Interviewer: The target is a tryptophan synthase beta chain-like protein from Bacteroidota: MLIDENMLDTLSGKARTSERLRMNLNFHSGAESKSQRLLNALEVGTVVPQHRHRATGETYIVLRGALNVFFHDEQGEISATFLLNPQEGVYGVDIPQGQWHSLEVLEQGTTIFEVKDGPYTPLCGEDIR

The starting design is a 63-residue minibinder: MFTIDKEMYRELKDLLDERLEGSKDRSEEELDEVIREIVAEYGLSEEEKIVLMVIIDLVYLNI

Co-folded model of the target and the binder:
């Protein structure tokens, strides 16, 4: 399956009509996969609050658009800010296991390729702030 | 800074768990429809709708 502008445009179109203003396209077969690989189309206005994955790290690579990724400390304060924008030569961020983070989408049509360790472990309420 | 009301989270999580009981593989589009249904049925506030969407993304989907 080719990852091209047509695929990204289709996914962004779905994200724009979603209540959540975002849409995944999963390449892995399910939550049990040892490697979770997906496109995540995110539109301006989508809400991605502070959260953490206790058991896994993850990497974002930005294919187009721009977003901030914020790291947070245990008190909820921003500890680092990463502006991801390929037009500025900043292509992604690696998020360590257990790191609290949140996102702010800056451009319509923003699409990231996201890789996580698997199996996927659903978050608990204590992992979302 | 956005913070989630823990009591609201628990109530909405329980509602979603009941609504989605027995479902394994709902599409993201189907989950959007569930959001619309719950919002309309219970008259949810914007804050409640946001929490519902966050649970779907972070608990039910691989975001």
């Amino acid at each position: 399956m080719l990852i091209d502008e047509n695929m990204l445009d289709t996914l962004s179109g779905k994200a724009r009509t979603s209540e959540r203003l975002r849409m995944n396209l999963n390449f892995h077969s399910g939550a049990e996969s040892k490697s979770q690989r997906l496109l995540n189309a995110l539109e301006v206005g989508t809400v991605v609050p502070q959260h953490r994955h206790r058991a896994t790290g993850e990497t974002y690579i930005v294919l187009r658009g721009a977003l901030n990724v914020f790291f947070h400390d245990e008190q909820g304060e921003i500890s680092a800010t990463f502006l991801l924008n390929p037009q500025e030569g900043v292509y992604g961020v690696d998020i360590p296991q257990g790191q609290w983070h949140s996102l702010e989408v800056l451009e319509q049509g923003t699409t990231i390729f996201e890789v996580k360790d698997g199996p996927y472990t659903p978050l608990c309420g204590e992992d979302i702030r | 800074m956005f913070t989630i009301d823990k009591e609201m989270y628990r109530e909405l999580k329980d509602l979603l768990d009941e609504r989605l009981e027995g479902s394994k593989d709902r599409s993201e589009e189907e989950l959007d429809e569930v959001i619309r249904e719950i919002v309309a049925e219970y008259g949810l506030s914007e804050e409640e709708k946001i929490v519902l969407m966050v649970i779907i993304d972070l608990v039910y989907l691989n975001i």

Where do they meet?

Designer: The binder's second and third helices face a charged stretch of the target, with Glu19, Arg20 and Arg22. The third helix and N-terminal region cover a greasier patch around target Val47, Pro49, Leu123 and Ile128, while the tail reaches target Lys116 and Tyr120. All structures and outcomes here are computed predictions, not measurements.

Interviewer: Would ordering Ile4Ala, Glu29Tyr and Val59Ile give me a better binder?

Designer: No, a worse one is predicted, so the parent sequence stays. In the binder, Ala4 no longer reaches target Ile128, and Tyr29 gives up a salt bridge to target Lys14. Ile59 settles against target Leu123 and Ile128, apparently without making up the difference.

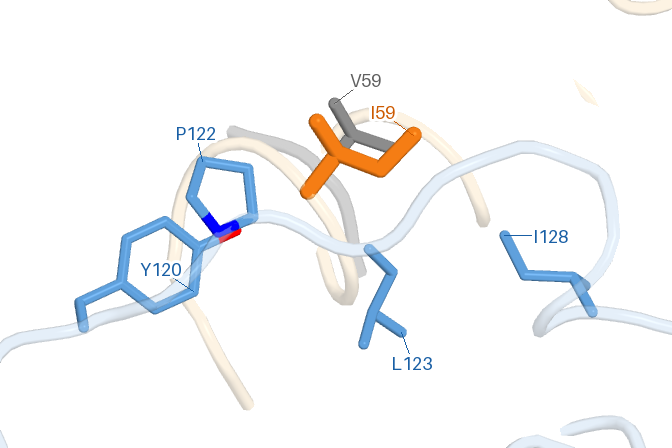
Val59Ile, with the old side chain gray, the new one orange, and target Tyr120, Pro122, Leu123 and Ile128 blue. These views use one predicted model apiece and draw its polar contacts as dashes; the text goes by what most predictions agree on, which may be fewer bonds.

Interviewer: So if I introduce Glu28Asn, does binding go down?

Designer: No, predicted binding goes up sharply. This second-helix position trades a salt bridge with target Arg20 for hydrogen bonds to Arg20 and Asn24, still resting against target Met23. An amide both donates and accepts hydrogen bonds, which may suit this spot better than a longer acid. This mutant becomes the parent sequence.

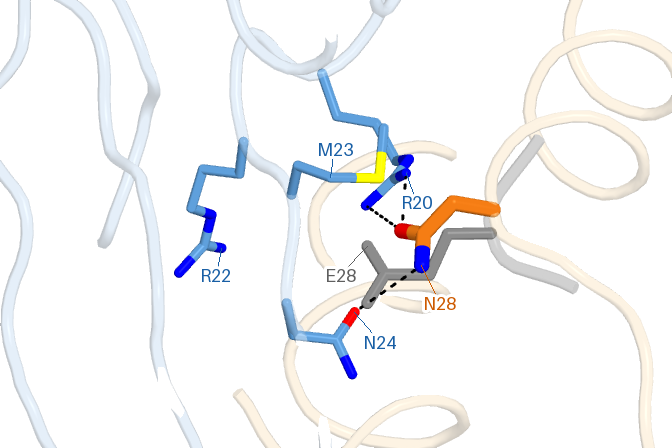
Glu28Asn beside target Arg20, Arg22, Met23 and Asn24.

Interviewer: What's the verdict on Val54Ile, Ile56Val and Ile63Gln?

Designer: Neutral: predicted binding is unchanged, and none is kept. Binder Ile54 adds contact with target Val47, and Val56 still meets target Arg20, but Gln63 loses the tail's backbone hydrogen bonds to target Arg22 and Asn40. Gains and losses may cancel.

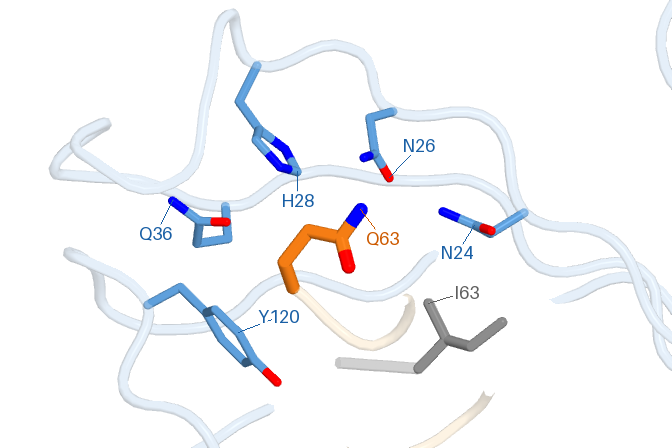
Ile63Gln near target Asn24, Gln36 and Tyr120, with the old binder laid onto the new pose.

Interviewer: Would you expect Glu37Asp to destabilise the complex?

Designer: No, stability likely stays the same. Neither acid makes lasting contact with the target from this second-helix position, and the parent sequence keeps glutamate.

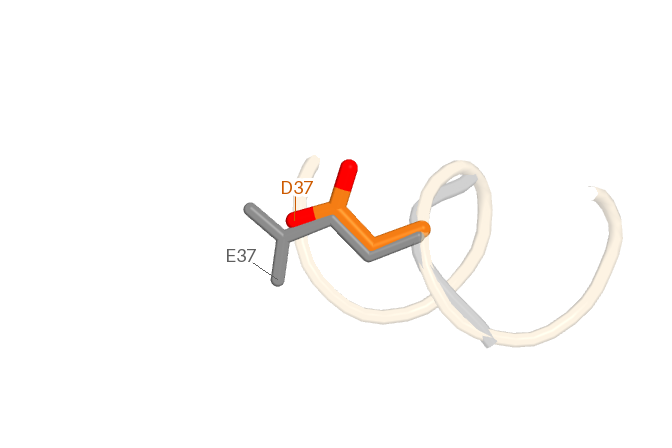
Glu37Asp, with no target residue close enough to draw.

Interviewer: Would Met53Ile give me a better binder than I have now?

Designer: No, an equivalent one is predicted, so methionine stays. Isoleucine at this third-helix position touches target Arg20 but not Glu19. Binder Ile35 picks up contact with that glutamate, perhaps compensating.

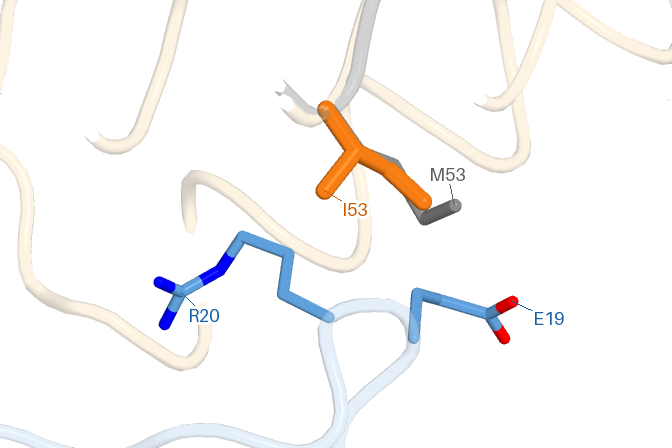
Met53Ile beside target Glu19 and Arg20.

Interviewer: If I introduce Phe2Glu, Glu29Met, Arg36Lys and Asn62Val, does binding go down?

Designer: Yes, it is predicted to drop steeply. Binder position 2 leaves target Pro49, Lys36 lacks arginine's salt bridge to target Glu19, and Val62 loses the hydrogen bonds to target Lys116. Position 29 has little contact either way. The blame can't be assigned to any one substitution.

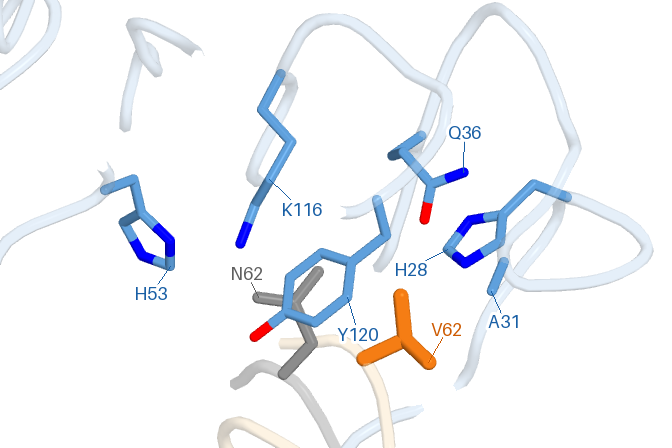
Asn62Val among target Ala31, Lys116 and Tyr120.

Interviewer: What's the verdict on Asp32Asn, Ile50Trp, Leu58Gln and Asn62Trp?

Designer: Unfavourable, with weaker predicted binding. Neutralising binder Asp32 removes its salt bridge to target Arg20. Gln58 hydrogen-bonds to target Tyr120 but abandons Pro49, His51 and Ile128, and Trp62 lets go of target Lys116. Trp50 meets target Val47, as isoleucine does.

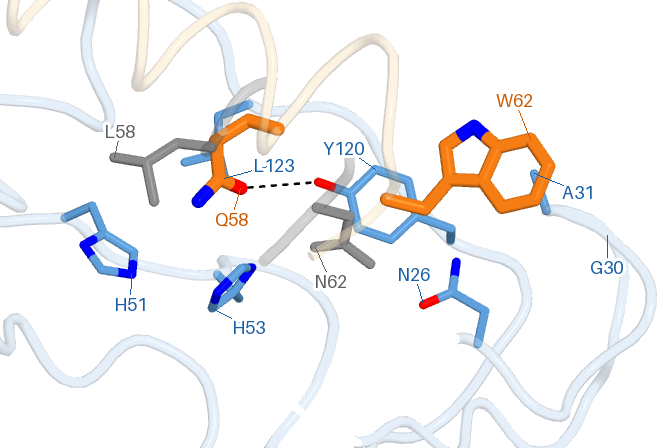
Asn62Trp and Leu58Gln with target Ala31, His51, Tyr120 and Leu123.

Interviewer: Would you expect Asn62His alone to destabilise the complex?

Designer: Yes, it is likely destabilised. Histidine lies against target Ala31 and Tyr120 but loses asparagine's hydrogen bonds to target Lys116, including the backbone one. My inference is that the ring keeps the tail from sitting well.

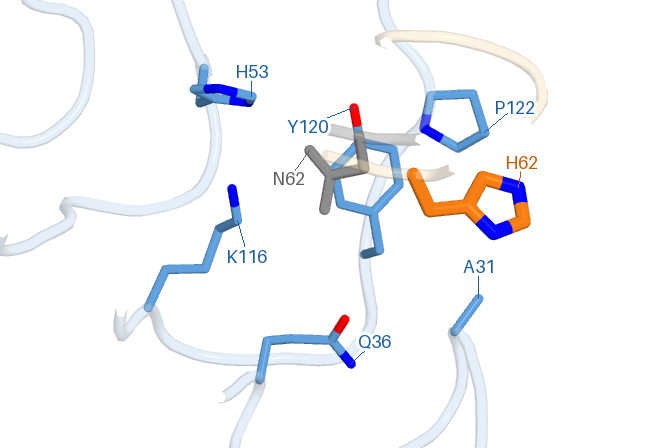
Asn62His near target Ala31, Lys116 and Tyr120.

Interviewer: Would ordering Ile35Met, Ile56Val and Leu58Val improve my binder?

Designer: No, a much worse one is predicted. Binder Met35 stays against target Arg20, while Val56 only grazes it. The shorter Val58 touches target Leu123 and Ile128 but no longer Pro49 or His51, possibly leaving that patch underfilled.

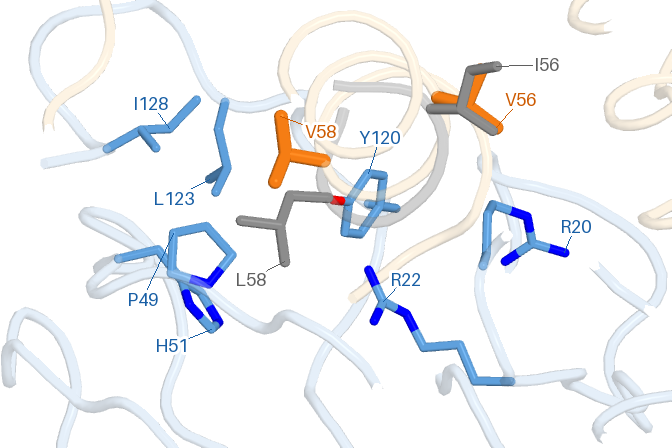
Leu58Val and Ile56Val with target Arg20, Pro49, His51 and Ile128.

Interviewer: So with Met53Ile, Asp57Asn and Asn62Gly, does binding go down?

Designer: No, it holds steady in the prediction, and the parent sequence stays. Binder Asn57 forfeits salt bridges to target Arg20 and Arg22, yet hydrogen-bonds to the former and leans on the latter. Gly62 keeps the backbone bond to target Lys116, and Ile53 still meets target Arg20. The charge at 57 looks dispensable here.

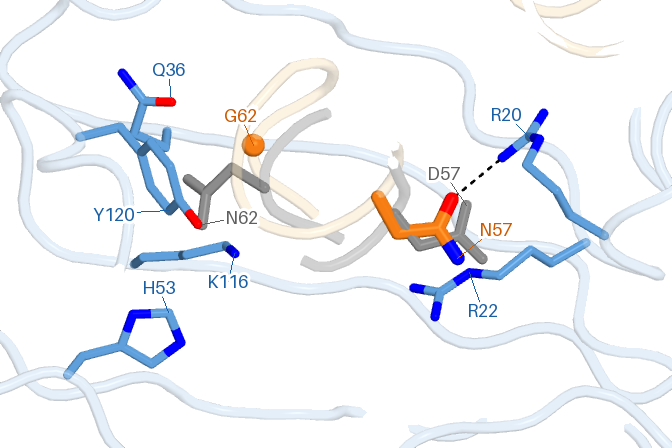
Asn62Gly and Asp57Asn with target Arg20, Arg22, Lys116 and Tyr120.

Interviewer: What's the verdict on Tyr9Phe, Arg36Leu, Asp57Ile and Leu61Phe?

Designer: Very unfavourable, with far weaker predicted binding. Binder Leu36 and Ile57 still touch target Glu19 and the Arg20–Arg22 pair respectively, but their salt bridges are gone. Covering charges without offering a polar partner is a plausible cost. Binder Phe9 keeps tyrosine's contacts, and Phe61 hardly reaches the target.

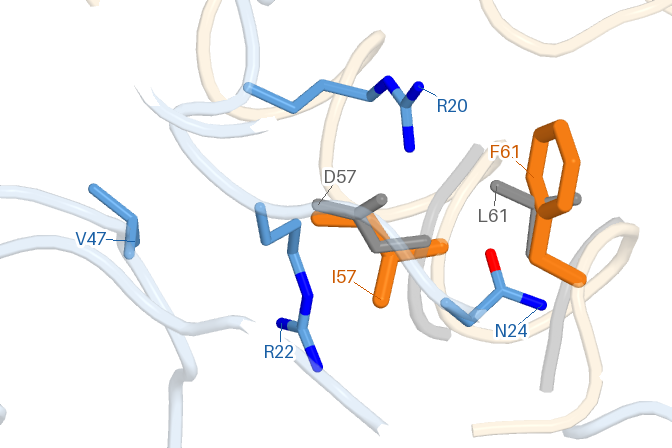
Asp57Ile and Leu61Phe beside target Arg20, Arg22 and Asn24.

Interviewer: Would you expect Lys6His, Leu58Val, Val59Met and Leu61Asp to destabilise the complex?

Designer: Yes, that is likely, despite a new salt bridge from binder Asp61 to target Arg20. Val58 again misses target Pro49 and His51, while His6 and Met59 lose hydrogen bonds to target Gly125 and Tyr120 respectively. Binder Asn28 also loses its bond to target Asn24.

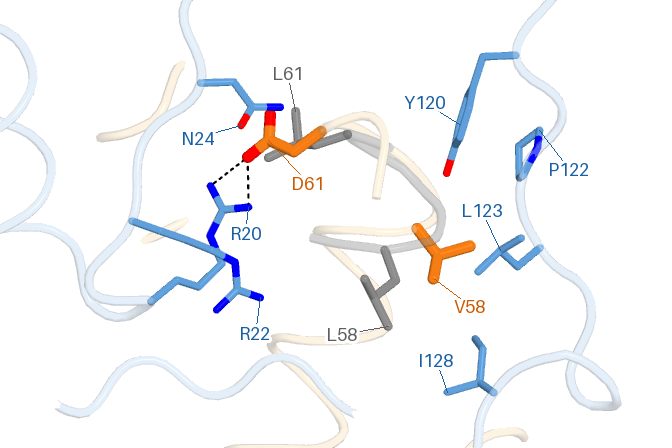
Leu58Val and Leu61Asp with target Arg20, Asn24, Tyr120 and Leu123.

Interviewer: Would Tyr9Phe, Asp57Asn, Leu58His and Asn62Gly give me a better binder?

Designer: No, the prediction is an equivalent one, so none is carried forward. Binder His58 sits against target His51 and Leu123, giving up Pro49 and Ile128, while Phe9 adds target Cys124. Asn57 and Gly62 hydrogen-bond to target Arg20 and Lys116 respectively.

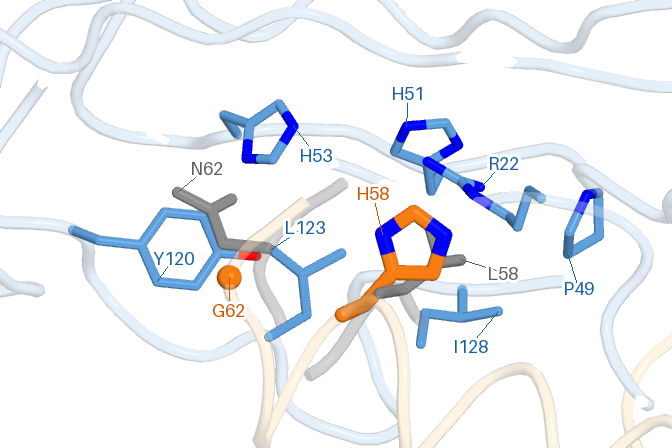
Leu58His and Asn62Gly with target Pro49, His51, Tyr120 and Leu123.

Interviewer: If I introduce Leu58Met, Leu61Gln and Asn62Gln, does binding go down?

Designer: Yes, modelled binding drops. Binder Met58 trades target Pro49 and Ile128 for Leu123, and Gln62 loses target Lys116. Gln61 gains a hydrogen bond to target Asn24 as binder Asn28 loses its own, so they may compete.

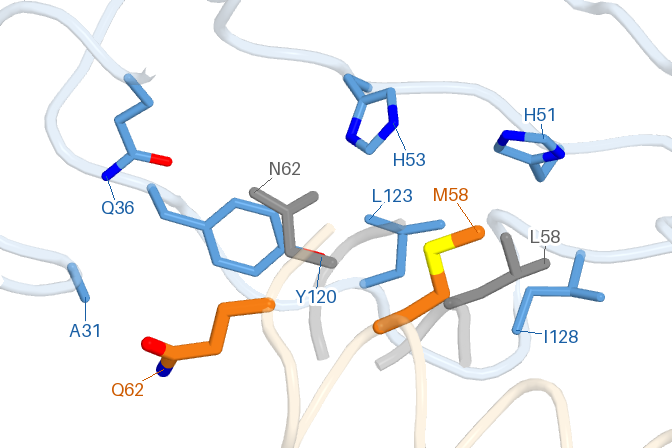
Leu58Met and Asn62Gln with target His51, Tyr120, Leu123 and Ile128.

Interviewer: What's the verdict on Leu61Arg?

Designer: Unfavourable, with a large predicted loss of binding. Neither residue makes much target contact from this end of the third helix, so direct contacts don't explain it. A positive charge near target Arg20 and Lys116 might unsettle the neighbourhood: binder Asn28 loses its bond to target Asn24, and binder Leu58 slips off target Pro49.

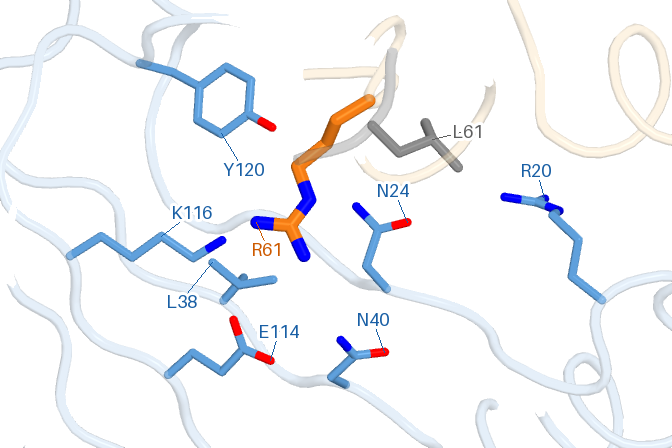
Leu61Arg near target Arg20, Asn24, Lys116 and Tyr120.

Interviewer: Would you expect Ile4Val, Asp57Asn and Leu58His to destabilise the complex?

Designer: No, it is likely stabilised, and this mutant becomes the parent sequence. Binder Val4 keeps target Pro49 and adds Ile128 and Arg129. Asn57 swaps its salt bridges for a hydrogen bond to target Arg20, and His58 meets target His51 and Leu123. Binder Tyr9 also gains a bond to the target's Leu123 backbone. Asn57 and His58 appear in a neutral mutant too, so Val4 may matter, but it isn't isolated.

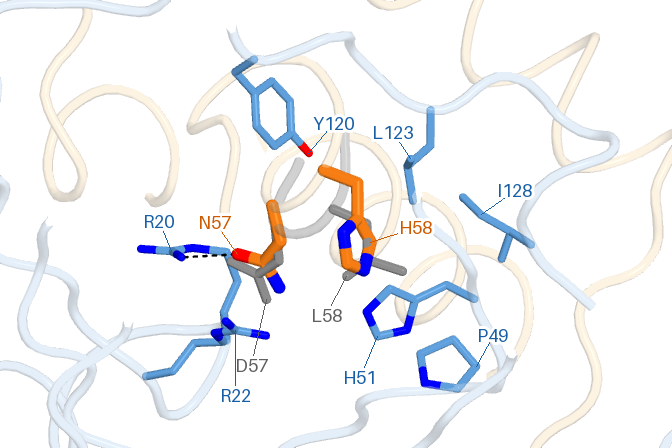
Leu58His and Asp57Asn with target Arg20, Arg22, His51 and Leu123.

Interviewer: Would ordering Asn62Gly now give me a better binder?

Designer: No, an equivalent one is expected, so it isn't kept. In this parent sequence, Asn62 only rests against target Tyr120. Glycine exchanges that for a backbone hydrogen bond to target Lys116, apparently an even trade.

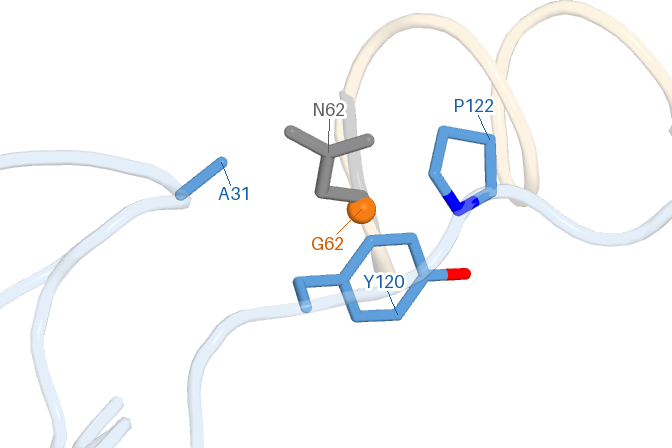
Asn62Gly near target Ala31, Tyr120 and Pro122.

Interviewer: So if I introduce Lys6Glu, Ile50Trp, Val54Arg and Asn62Asp, does binding go down?

Designer: Yes, predicted binding falls a long way, and the binder shifts on the target. Arg54 loses valine's hydrophobic contact with target Pro49 and Ile128, Trp50 only brushes target Val47, and Glu6 disengages. Binder Asp62 forms salt bridges with target Arg20 and Arg22, but they don't rescue the mutant.

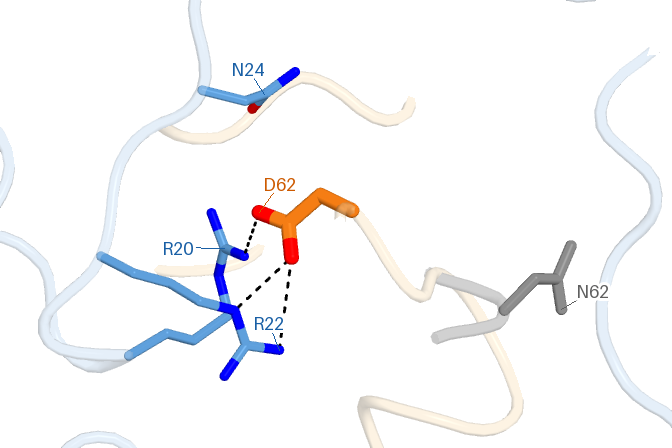
Asn62Asp beside target Arg20, Arg22 and Asn24, with the old binder laid onto the new pose.

Interviewer: What's the verdict on Lys24Tyr, His58Phe, Asn62Gly and Ile63Gln?

Designer: Favourable: predicted binding improves, and all are kept. Binder Phe58 retains target His51 and Leu123, adds Pro49 and Ile128, and hydrogen-bonds through its backbone to target Tyr120 and Leu123. Where isoleucine offers only nonpolar contact, Gln63 hydrogen-bonds to target Arg22 and Asn40, and through its backbone to Lys116. Binder Tyr24 and Gly62 make little or no contact, so I suspect 58 and 63, though neither is tested alone.

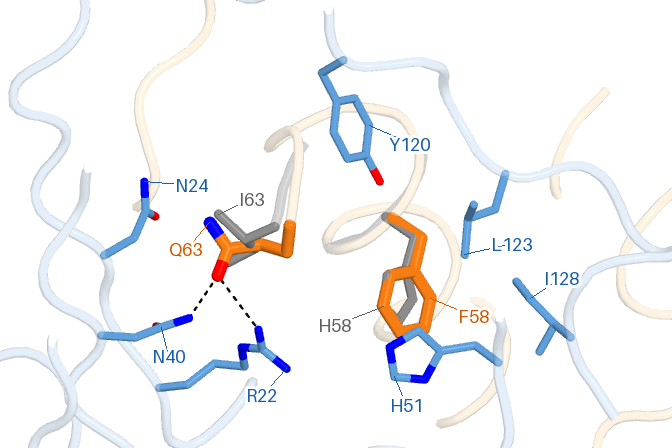
Ile63Gln and His58Phe with target Arg22, Asn40, His51, Leu123 and Ile128.

Interviewer: Which design comes out best overall?

Designer: That mutant, which is predicted to bind far better than the start. It carries Ile4Val, Lys24Tyr, Glu28Asn, Asp57Asn, Leu58Phe, Asn62Gly and Ile63Gln: MFTVDKEMYRELKDLLDERLEGSYDRSNEELDEVIREIVAEYGLSEEEKIVLMVIINFVYLGQ

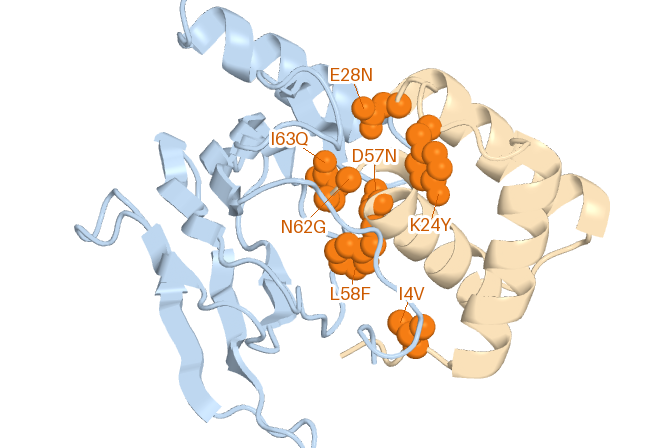
The final complex, with the target pale blue, the binder pale orange, and side chains that differ from the start as orange spheres.

Interviewer: What does this target want from a binder?

Designer: The predictions favour polar partners for its charged stretch. The clearest case is binder Asn28, bonding to target Arg20 and Asn24. Binder Asp32 pairs with target Arg20, and binder Arg36 and Lys49 with target Glu19. Position 57 accepts aspartate or asparagine.

Over target Val47, Pro49, His51, Leu123 and Ile128, they favour broad hydrophobic cover, with binder Phe58 supported by Phe2, Val4, Tyr9, Ile50 and Val54. In the binder's tail, they favour asparagine or glycine at 62, and glutamine at 63 finds hydrogen bonds in the final context, though not in its earlier mutant.

They argue most directly against arginine at 61 and histidine at 62. Every mutant replacing binder Leu61 fares worse, so sparse contact doesn't make a position free to change. With less certainty, because the substitutions come in groups, they also disfavour valine at 58, arginine at 54, other bulky residues at 62, and greasy side chains at 36 and 57, where the target presents its charges.